# Designing a minibinder for a Hyphomonas lipocalin-like protein

Target, a lipocalin-like domain-containing protein from Hyphomonas: MGLNPNYAAVSGRQQVTGRWAITLPGEFNRREEEAGLCFWRPGLTIWLTAYGAEDGMTIEQRLARDRGNASPEATDMVESHEDGVGRLSYRLAETRADGVIVNGLYSYVHGEAGQVMVAAYFDSDTDLEAARKVSASITYTG

Starting minibinder, 63 residues: MLTVAIPRVSENGDNYVVRVLFEKDGMLLPPVFFRFPKSDLDGFKKLLEEVKEGKAEEIRRRR

Modelled complex:
């Protein structure tokens, strides 16, 4: 149940760049990496990667790209585009070369001038529900 | 060290979509996507075989 004491522990509302915010349901370790911003605890690892908007693409075009990139084995796909924010999420279970199964929740949130990808690797249904709360909490602030 | 944990390929229209989960220091990273036209498949296969055979050029940068 313990967090890693060698890394910062954070909870609640987190500003992710100047354009995005999220809310963590409980305490997570936090680390910045080249691959993105990582929040994790035993059983749940959440990556956030923020990008600027691509030249000339609308939110709907970006959602269509994300849909097209999704594995045909993806499940629980949900999409919306409301109030200037486009959202897509889905689950995908994949097997590593060593035989271990990775359960992922992948979420994409698009605003007028930027986008965030969230990859959440979870062990349990409780961890999945926490990942869904984080993905749903993503707000475009600017 | 960066390694490939889960390589996947799928199709979308006239394109292949490559999706890779990398692992670094025991931690699984976010997925990386690469799209290319199906018509370019043989070119990418040749490129990958050259890399496998050790033919990649080393890039050295000085500052």
């Amino acid at each position: 149940m313990g967090l890693n004491p060698n890394y910062a522990a954070v909870s609640g509302r987190q500003q992710v760049t100047g354009r995005w915010a999220i809310t963590l349901p409980g305490e997570f370790n936090r680390r910045e990496e080249e691959a993105g911003l990582c929040f994790w605890r035993p059983g749940l690892t959440i990556w956030l990667t923020a990008y600027g908007a691509e030249d000339g693409m609308t939110i709907e075009q970006r959602l269509a790209r994300d849909r097209g990139n999704a594995s045909p084995e993806a499940t629980d796909m949900v999409e919306s585009h409301e109030d200037g924010v486009g959202r897509l999420s889905y689950r995908l279970a994949e097997t590593r070369a060593d035989g271990v199964i990775v359960n992922g929740l992948y979420s994409y949130v698009h605003g007028e001038a930027g986008q965030v990808m969230v990859a959440a690797y979870f062990d349990s249904d409780t961890d999945l529900e926490a990942a869904r709360k984080v993905s749903a909490s993503i707000t475009y602030t600017g | 060290m960066l390694t490939v944990a889960i390589p996947r390929v799928s199709e979308n229209g006239d394109n292949y979509v490559v999706r890779v989960l990398f692992e670094k220091d025991g931690m699984l990273l976010p997925p990386v996507f690469f799209r290319f036209p199906k018509s370019d498949l043989d070119g990418f296969k040749k490129l990958l075989e050259e890399v496998k055979e050790g033919k990649a050029e080393e890039i050295r940068r000085r500052r």

All structures and binding outcomes here were predicted by computer, and none was measured.

The site lay mostly on the target's strands, where Trp47, Tyr106 and Tyr121 offered aromatic surface and Glu94 and Arg96 offered charges. The binder's loop from Met27 to Pro31 covered the aromatics, while its first two strands made salt bridges, including Arg19 to target Glu94 and Glu23 to target Arg96. Binder Asn12, Val17 and Phe33 met a target helix at Gly68 and Asn69.

At each step, a script made replacements in the incumbent, meaning the best design so far. Every replaced residue belonged to the binder.

## The central loop and the scaffold around it

Step 1 was Glu49→Gln, at a position in the first helix with no stable target contact. The predicted binding verdict was neutral, and the incumbent stayed. Gln49 made no lasting contact either, so this charge probably mattered little.

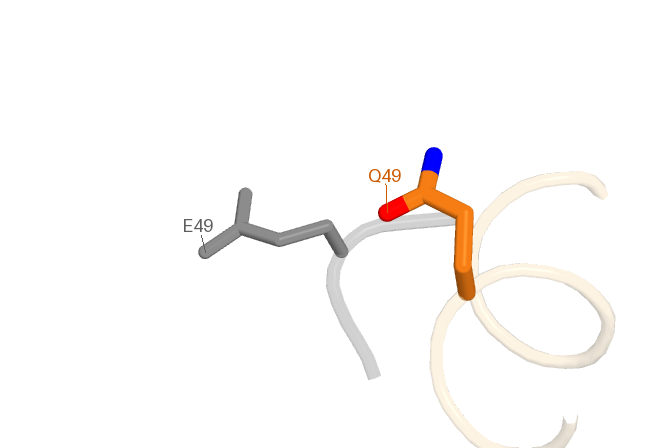
Binder Glu49→Gln, with the old side chain gray and the new one orange; target residues, blue in close-ups, are too distant to appear. Only one of the repeated predictions is pictured each time, with dashes for its possible hydrogen bonds; the text follows the consensus of the predictions, so the two can differ.

Step 2 was Leu28→Gln. This loop leucine rested against target Val102 and Tyr121 and made a backbone hydrogen bond to Trp47. The variant was modelled as a worse binder than the incumbent and was dropped. It could not be placed reliably on the target, but a polar amide would plausibly suit that hydrophobic patch poorly.

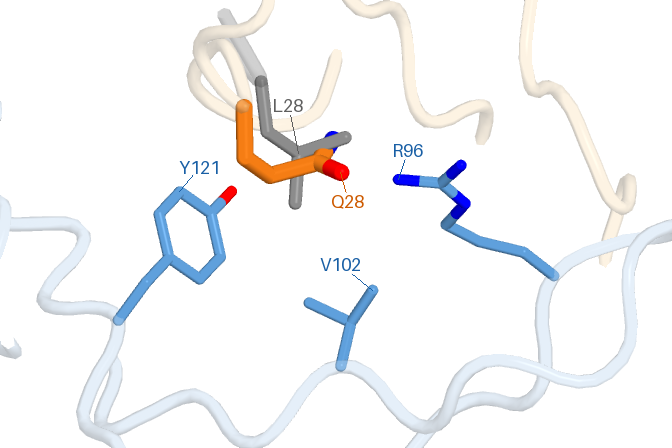
Binder Leu28→Gln beside target Arg96, Val102 and Tyr121.

Step 3 was Pro7→Val in the first strand, where the proline had no regular target partner. Predicted affinity rose as a result, and this became the incumbent. Val7 also stayed off the target, but binder Arg19 now packed against target Leu92, Glu94 and Tyr106. Valine favors strands and has the backbone NH that proline lacks, so a more regular sheet may have positioned Arg19 better.

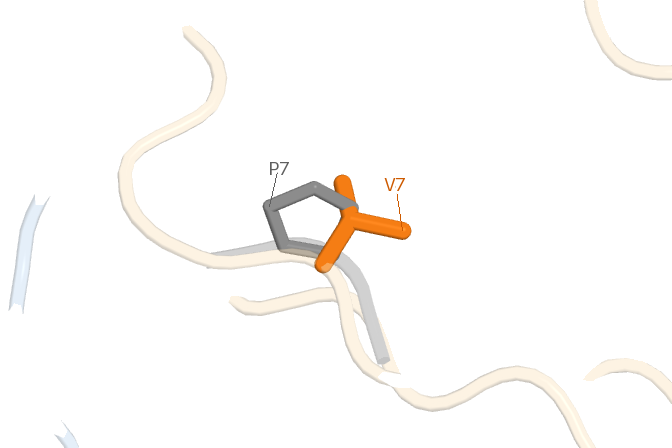
Binder Pro7→Val, with no target residue near enough to draw.

Step 4 combined Arg19→Asn, Leu28→His and Arg61→Leu. Besides its packing, Arg19 had a salt bridge to target Glu94 and a hydrogen bond to Tyr106. Leu28 covered target Val102 and Tyr121, and Arg61 had no persistent contact. The computed verdict was strongly unfavorable, and the set was discarded. No trustworthy pose emerged. Disturbing two contact regions together was a likely cause, though their shares could not be separated.

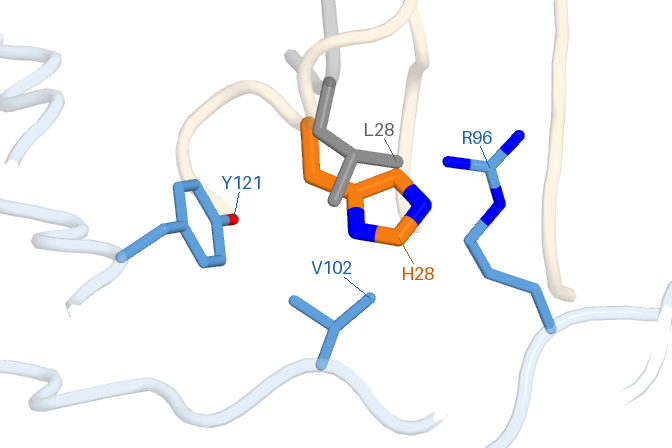
Binder Leu28→His with target Arg96, Val102 and Tyr121.

Step 5 made Ile6→Phe, Leu21→Pro and Arg62→Pro. Ile6 lay against target Glu94, Thr95, Arg96 and Val102, Leu21 touched target Tyr121, and Arg62 had no stable partner. The variant was predicted to bind far worse than the incumbent and was rejected. Its placement was uncertain. Prolines within a strand and a helix could have damaged the fold, and phenylalanine may have been too bulky.

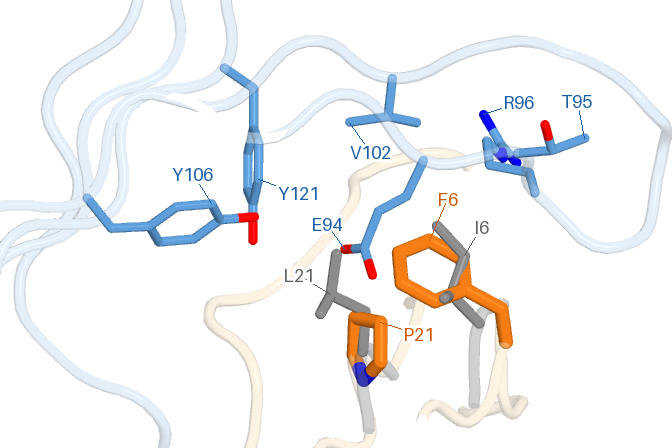
Binder Ile6→Phe and Leu21→Pro among target Glu94, Thr95, Arg96, Val102, Tyr106 and Tyr121.

## The aromatic patch at target Trp47 and Tyr121

Step 6 brought Leu28→Ala, Leu29→Asn and Arg60→Ala. Leu28 sat on target Val102 and Tyr121, Leu29 sat on target Ala35 and Trp47, and Arg60 made no lasting contact. Predicted affinity fell, so the incumbent stayed. Both loop positions kept their backbone hydrogen bonds, but Ala28 no longer reached target Val102, nor Asn29 target Ala35. Binder Ile6 also lost target Val102, and Met27 lost target Cys38. This suggested that the loop needed nonpolar bulk as well as hydrogen bonds.

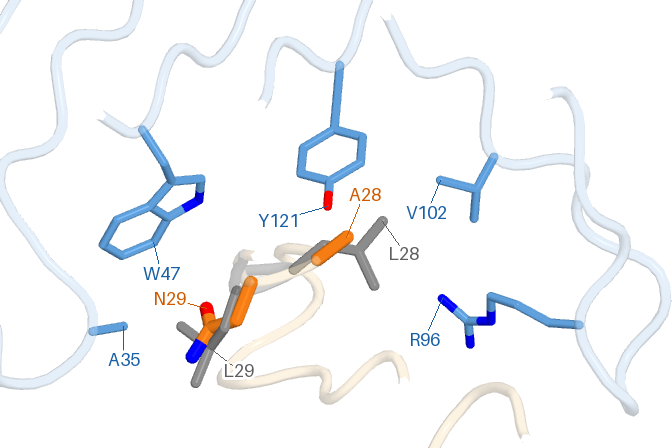
Binder Leu28→Ala and Leu29→Asn with target Ala35, Trp47, Val102 and Tyr121.

Step 7 tried Ile6→Val, Pro30→Gln and Arg63→Asn. Ile6 spanned target Glu94 to Arg96 plus Val102, Pro30 met target Ala35 and Trp47, and Arg63 had no regular partner. The modelled verdict was unfavorable, and nothing was kept. Gln30 packed against target Trp47 and Met117 and hydrogen-bonded to Thr49 and the Met117 backbone, while Asn63 grazed target Tyr51. However, Val6 reached only target Glu94 and Arg96, and binder Leu21 left target Tyr121. The new polar contacts perhaps failed to repay the lost packing.

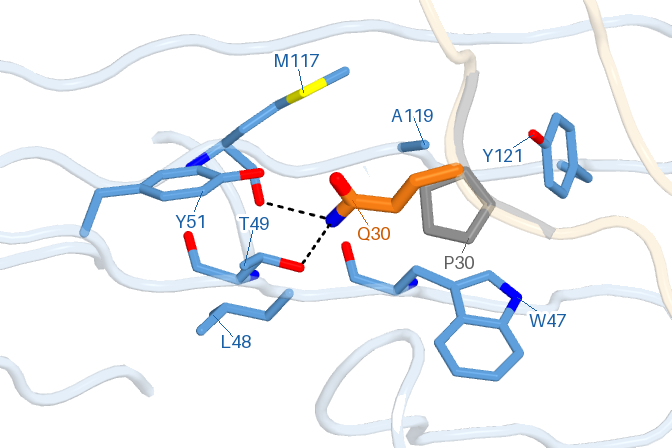
Binder Pro30→Gln near target Trp47, Thr49, Tyr51 and Met117.

Step 8 paired Val17→Met with Pro31→Asn. Val17 touched target Asn69, and Pro31 lay on target Tyr106 and Met117. The variant was a worse predicted binder and was set aside. Met17 kept its partner. Asn31 kept target Tyr106 and added a backbone hydrogen bond to Tyr121 but lost Met117, and binder Asn12 came away from target Gly68. The proline ring may have helped shape the loop, although neither replacement was tested alone.

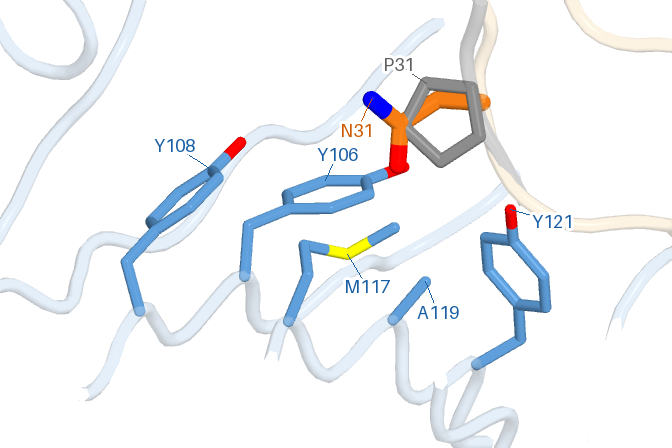
Binder Pro31→Asn near target Tyr106, Met117 and Tyr121.

## The strands facing target Glu94 and Tyr106

Step 9 joined Leu21→Lys with Glu49→Gln. Leu21 rested on target Tyr121, while Glu49 had no stable contact. Predicted affinity increased, and both replacements entered the incumbent. Lys21 still touched target Tyr121 and added a salt bridge to Glu94 and a hydrogen bond to Tyr106. Binder Arg60 also paired with target Glu34. Gln49 stayed off the target and had been neutral alone, so lysine, with its nonpolar stem and charged tip, seemed the likelier contributor in this background.

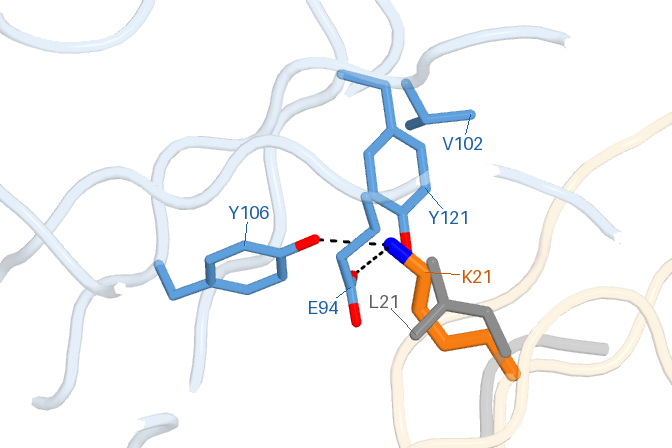
Binder Leu21→Lys with target Glu94, Val102, Tyr106 and Tyr121.

Step 10 made Arg8→Lys, Lys21→Leu and Glu57→Arg. Arg8 by then only brushed target Glu94, Lys21 engaged target Glu94, Tyr106 and Tyr121, and Glu57 had no lasting contact. The computed verdict was unfavorable, and the incumbent stood. Lys8 remained marginal, Arg57 found no partner, and Leu21 kept only target Tyr121. Binder Arg19, Arg35 and Arg60 lost target Leu92, Asn69 and Glu34 respectively, while binder Asn12 and Arg61 gained target Asn69 and Tyr51. The losses may have outweighed the gains, but no single replacement could be blamed.

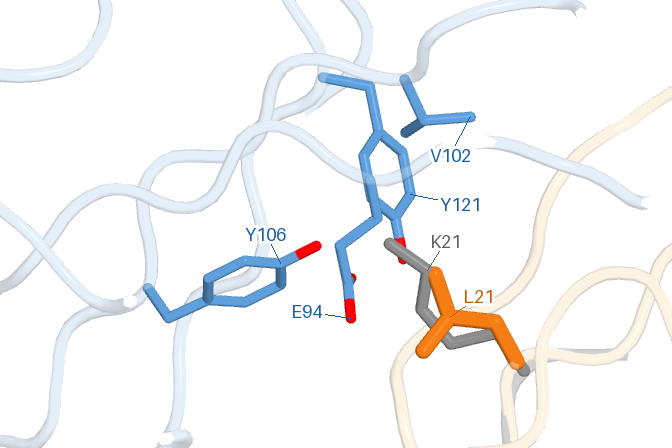
Binder Lys21→Leu beside target Glu94, Val102, Tyr106 and Tyr121.

Step 11 was the reversal Val7→Pro, at a position still without a target partner. The variant was predicted to bind worse, so valine stayed. Pro7 made no stable contact, but binder Arg19 lost target Leu92 and Tyr106 and touched Ser71 instead. This mirrored step 3 and supported an indirect role for position 7 in seating the arginine.

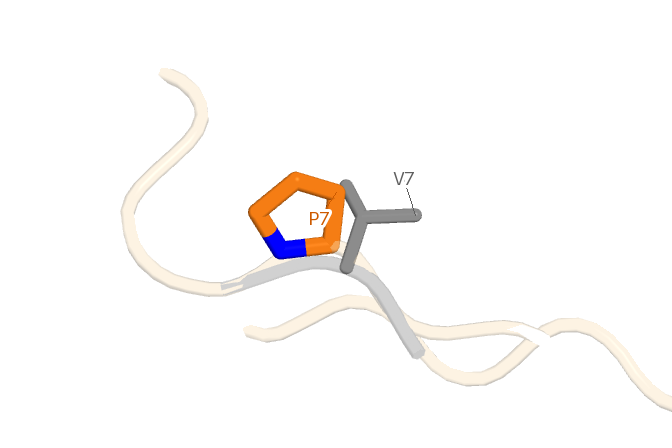
Binder Val7→Pro, with no target residue within drawing distance.

Step 12 combined Arg8→Met and Lys21→Ala. Arg8 skimmed target Glu94, and Lys21 reached target Glu94, Tyr106 and Tyr121. Modelled affinity was lost, and the pair was dropped. Met8 packed against target Ser71 and Glu94, but Ala21 had no persistent contact, and binder Arg35 lost its hydrogen bond to target Asn69. Alanine was plausibly too short for a gap that both leucine and lysine could span.

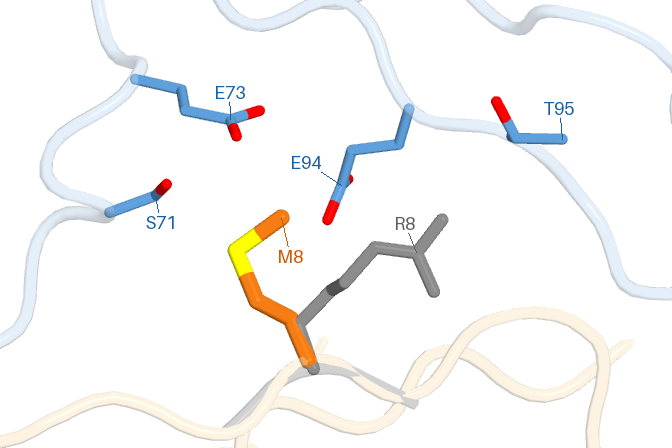
Binder Arg8→Met with target Ser71, Glu73, Glu94 and Thr95.

Step 13 paired Ile6→Ala with Arg19→Lys. Ile6 leaned on target Glu94 and Arg96, while Arg19 packed against target Leu92 and Tyr106 and bonded to Glu94 and Tyr106. The predicted verdict was strongly unfavorable, and neither was retained. Ala6 only grazed target Thr95, and Lys19 kept just the salt bridge. Target Asn69 lost binder Val17 and Arg35 but gained a hydrogen bond from Asn12. Charge alone apparently could not stand in for arginine's flat guanidinium group, though shortening Ile6 may have mattered as much.

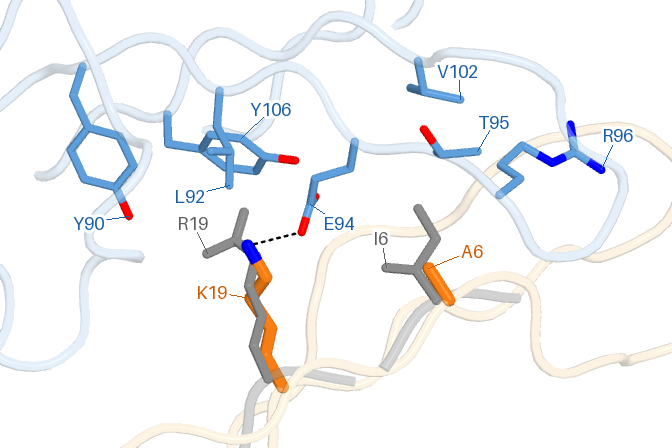
Binder Arg19→Lys and Ile6→Ala among target Leu92, Glu94, Thr95, Arg96 and Tyr106.

## From the target's helix across to Trp47

Step 14 was Val17→Thr, where valine packed against target Asn69. The variant was a worse binder in the prediction and was rejected. Thr17 scarcely reached that asparagine, although binder Asn12 gained a hydrogen bond to the backbone of target Gly68. Threonine resembles valine in shape, so trading a methyl for a hydroxyl probably weakened the packing.

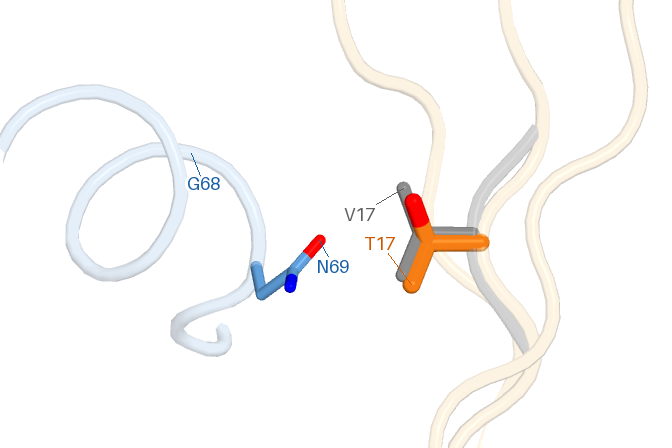
Binder Val17→Thr beside target Gly68 and Asn69.

Step 15 brought Asn12→Ser, Lys21→Leu and Val51→Ile. Asn12 touched target Gly68, Lys21 engaged target Glu94, Tyr106 and Tyr121, and Val51 had no regular partner. Predicted affinity was gained, and all three entered the incumbent. Ser12 still met target Gly68, Leu21 kept only target Tyr121, and Ile51 stayed off the interface. Binder Arg63 gained a salt bridge to target Glu34, while Pro30 lost target Ala35. These contacts did not clearly explain the gain, but lysine's polar bonds were evidently dispensable here.

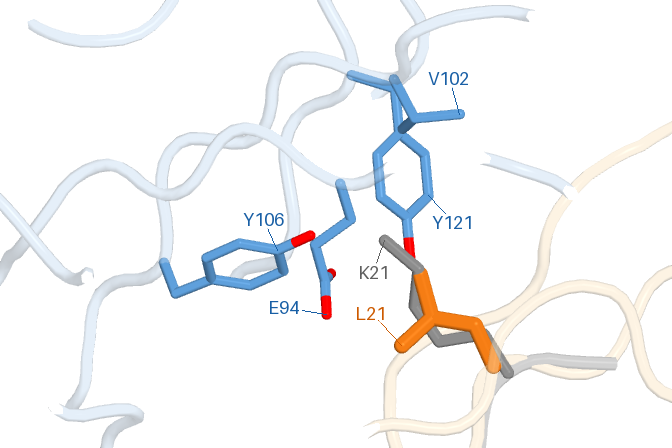
Binder Lys21→Leu with target Glu94, Val102, Tyr106 and Tyr121.

Step 16 combined Leu29→Val and Pro30→Glu. Leu29 covered target Ala35 and Trp47 and made a backbone hydrogen bond to Tyr121, while Pro30 lay on target Trp47 and Met117. The computed verdict was strongly unfavorable, and the incumbent stayed. The binder took a different pose, with Val29 brushing target Thr45 and Glu30 meeting target Asn4, Arg31 and Trp40. A shorter side chain next to a new charge probably fitted the aromatic patch poorly.

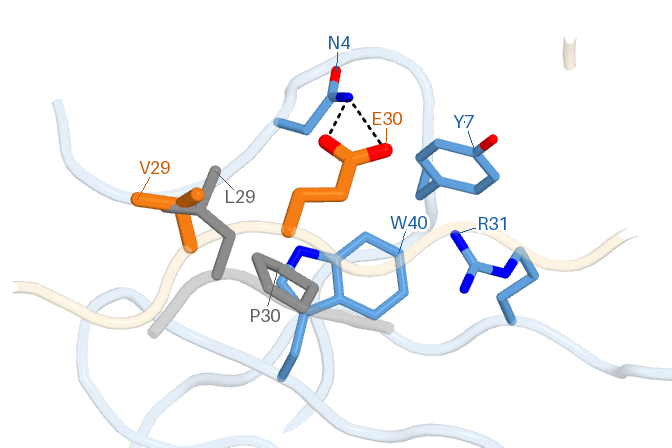
Binder Pro30→Glu and Leu29→Val, with the old binder laid onto the new pose, near target Asn4, Tyr7, Arg31 and Trp40.

## The whole interface

The best design came from step 15: MLTVAIVRVSESGDNYVVRVLFEKDGMLLPPVFFRFPKSDLDGFKKLLQEIKEGKAEEIRRRR

It carried Pro7→Val, Asn12→Ser, Glu49→Gln and Val51→Ile. It was predicted to bind far better than the start, with a confidently modelled interface.

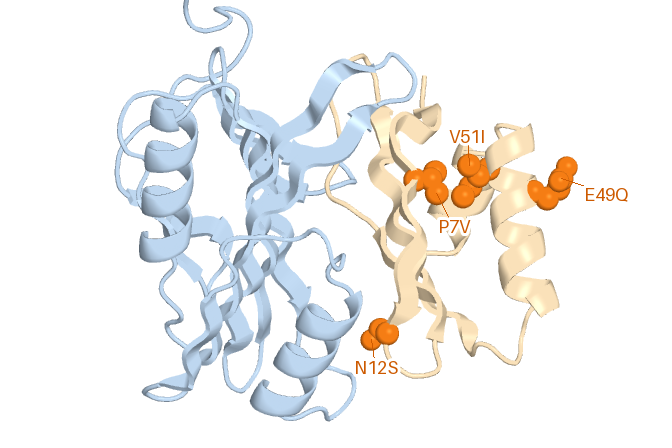
The final complex, with the target pale blue, the binder pale orange and side chains that differ from the start as orange spheres.

The predictions favored a nonpolar binder loop of Met27, Leu28, Leu29, Pro30 and Pro31 over the target's aromatics, with backbone hydrogen bonds to target Trp47 and Tyr121. They also favored Arg19 against target Leu92, Glu94 and Tyr106, apparently supported by Val7, along with a full-sized Ile6 and a nonpolar Val17. Binder position 21 accepted leucine or lysine, both long enough to reach target Tyr121.

Salt bridges surrounded this core: binder Arg8 with target Glu73 and Glu94, binder Glu23 with target Arg96, and binder Arg60 and Arg63 with target Glu34. Their individual worth was never isolated.

The clearest things to avoid in the binder were proline at 7, threonine at 17 and glutamine at 28. On the weaker evidence of combined replacements, the predictions also disfavored shrinking positions 6 and 19, alanine or proline at 21, and polar or charged side chains at 29 to 31.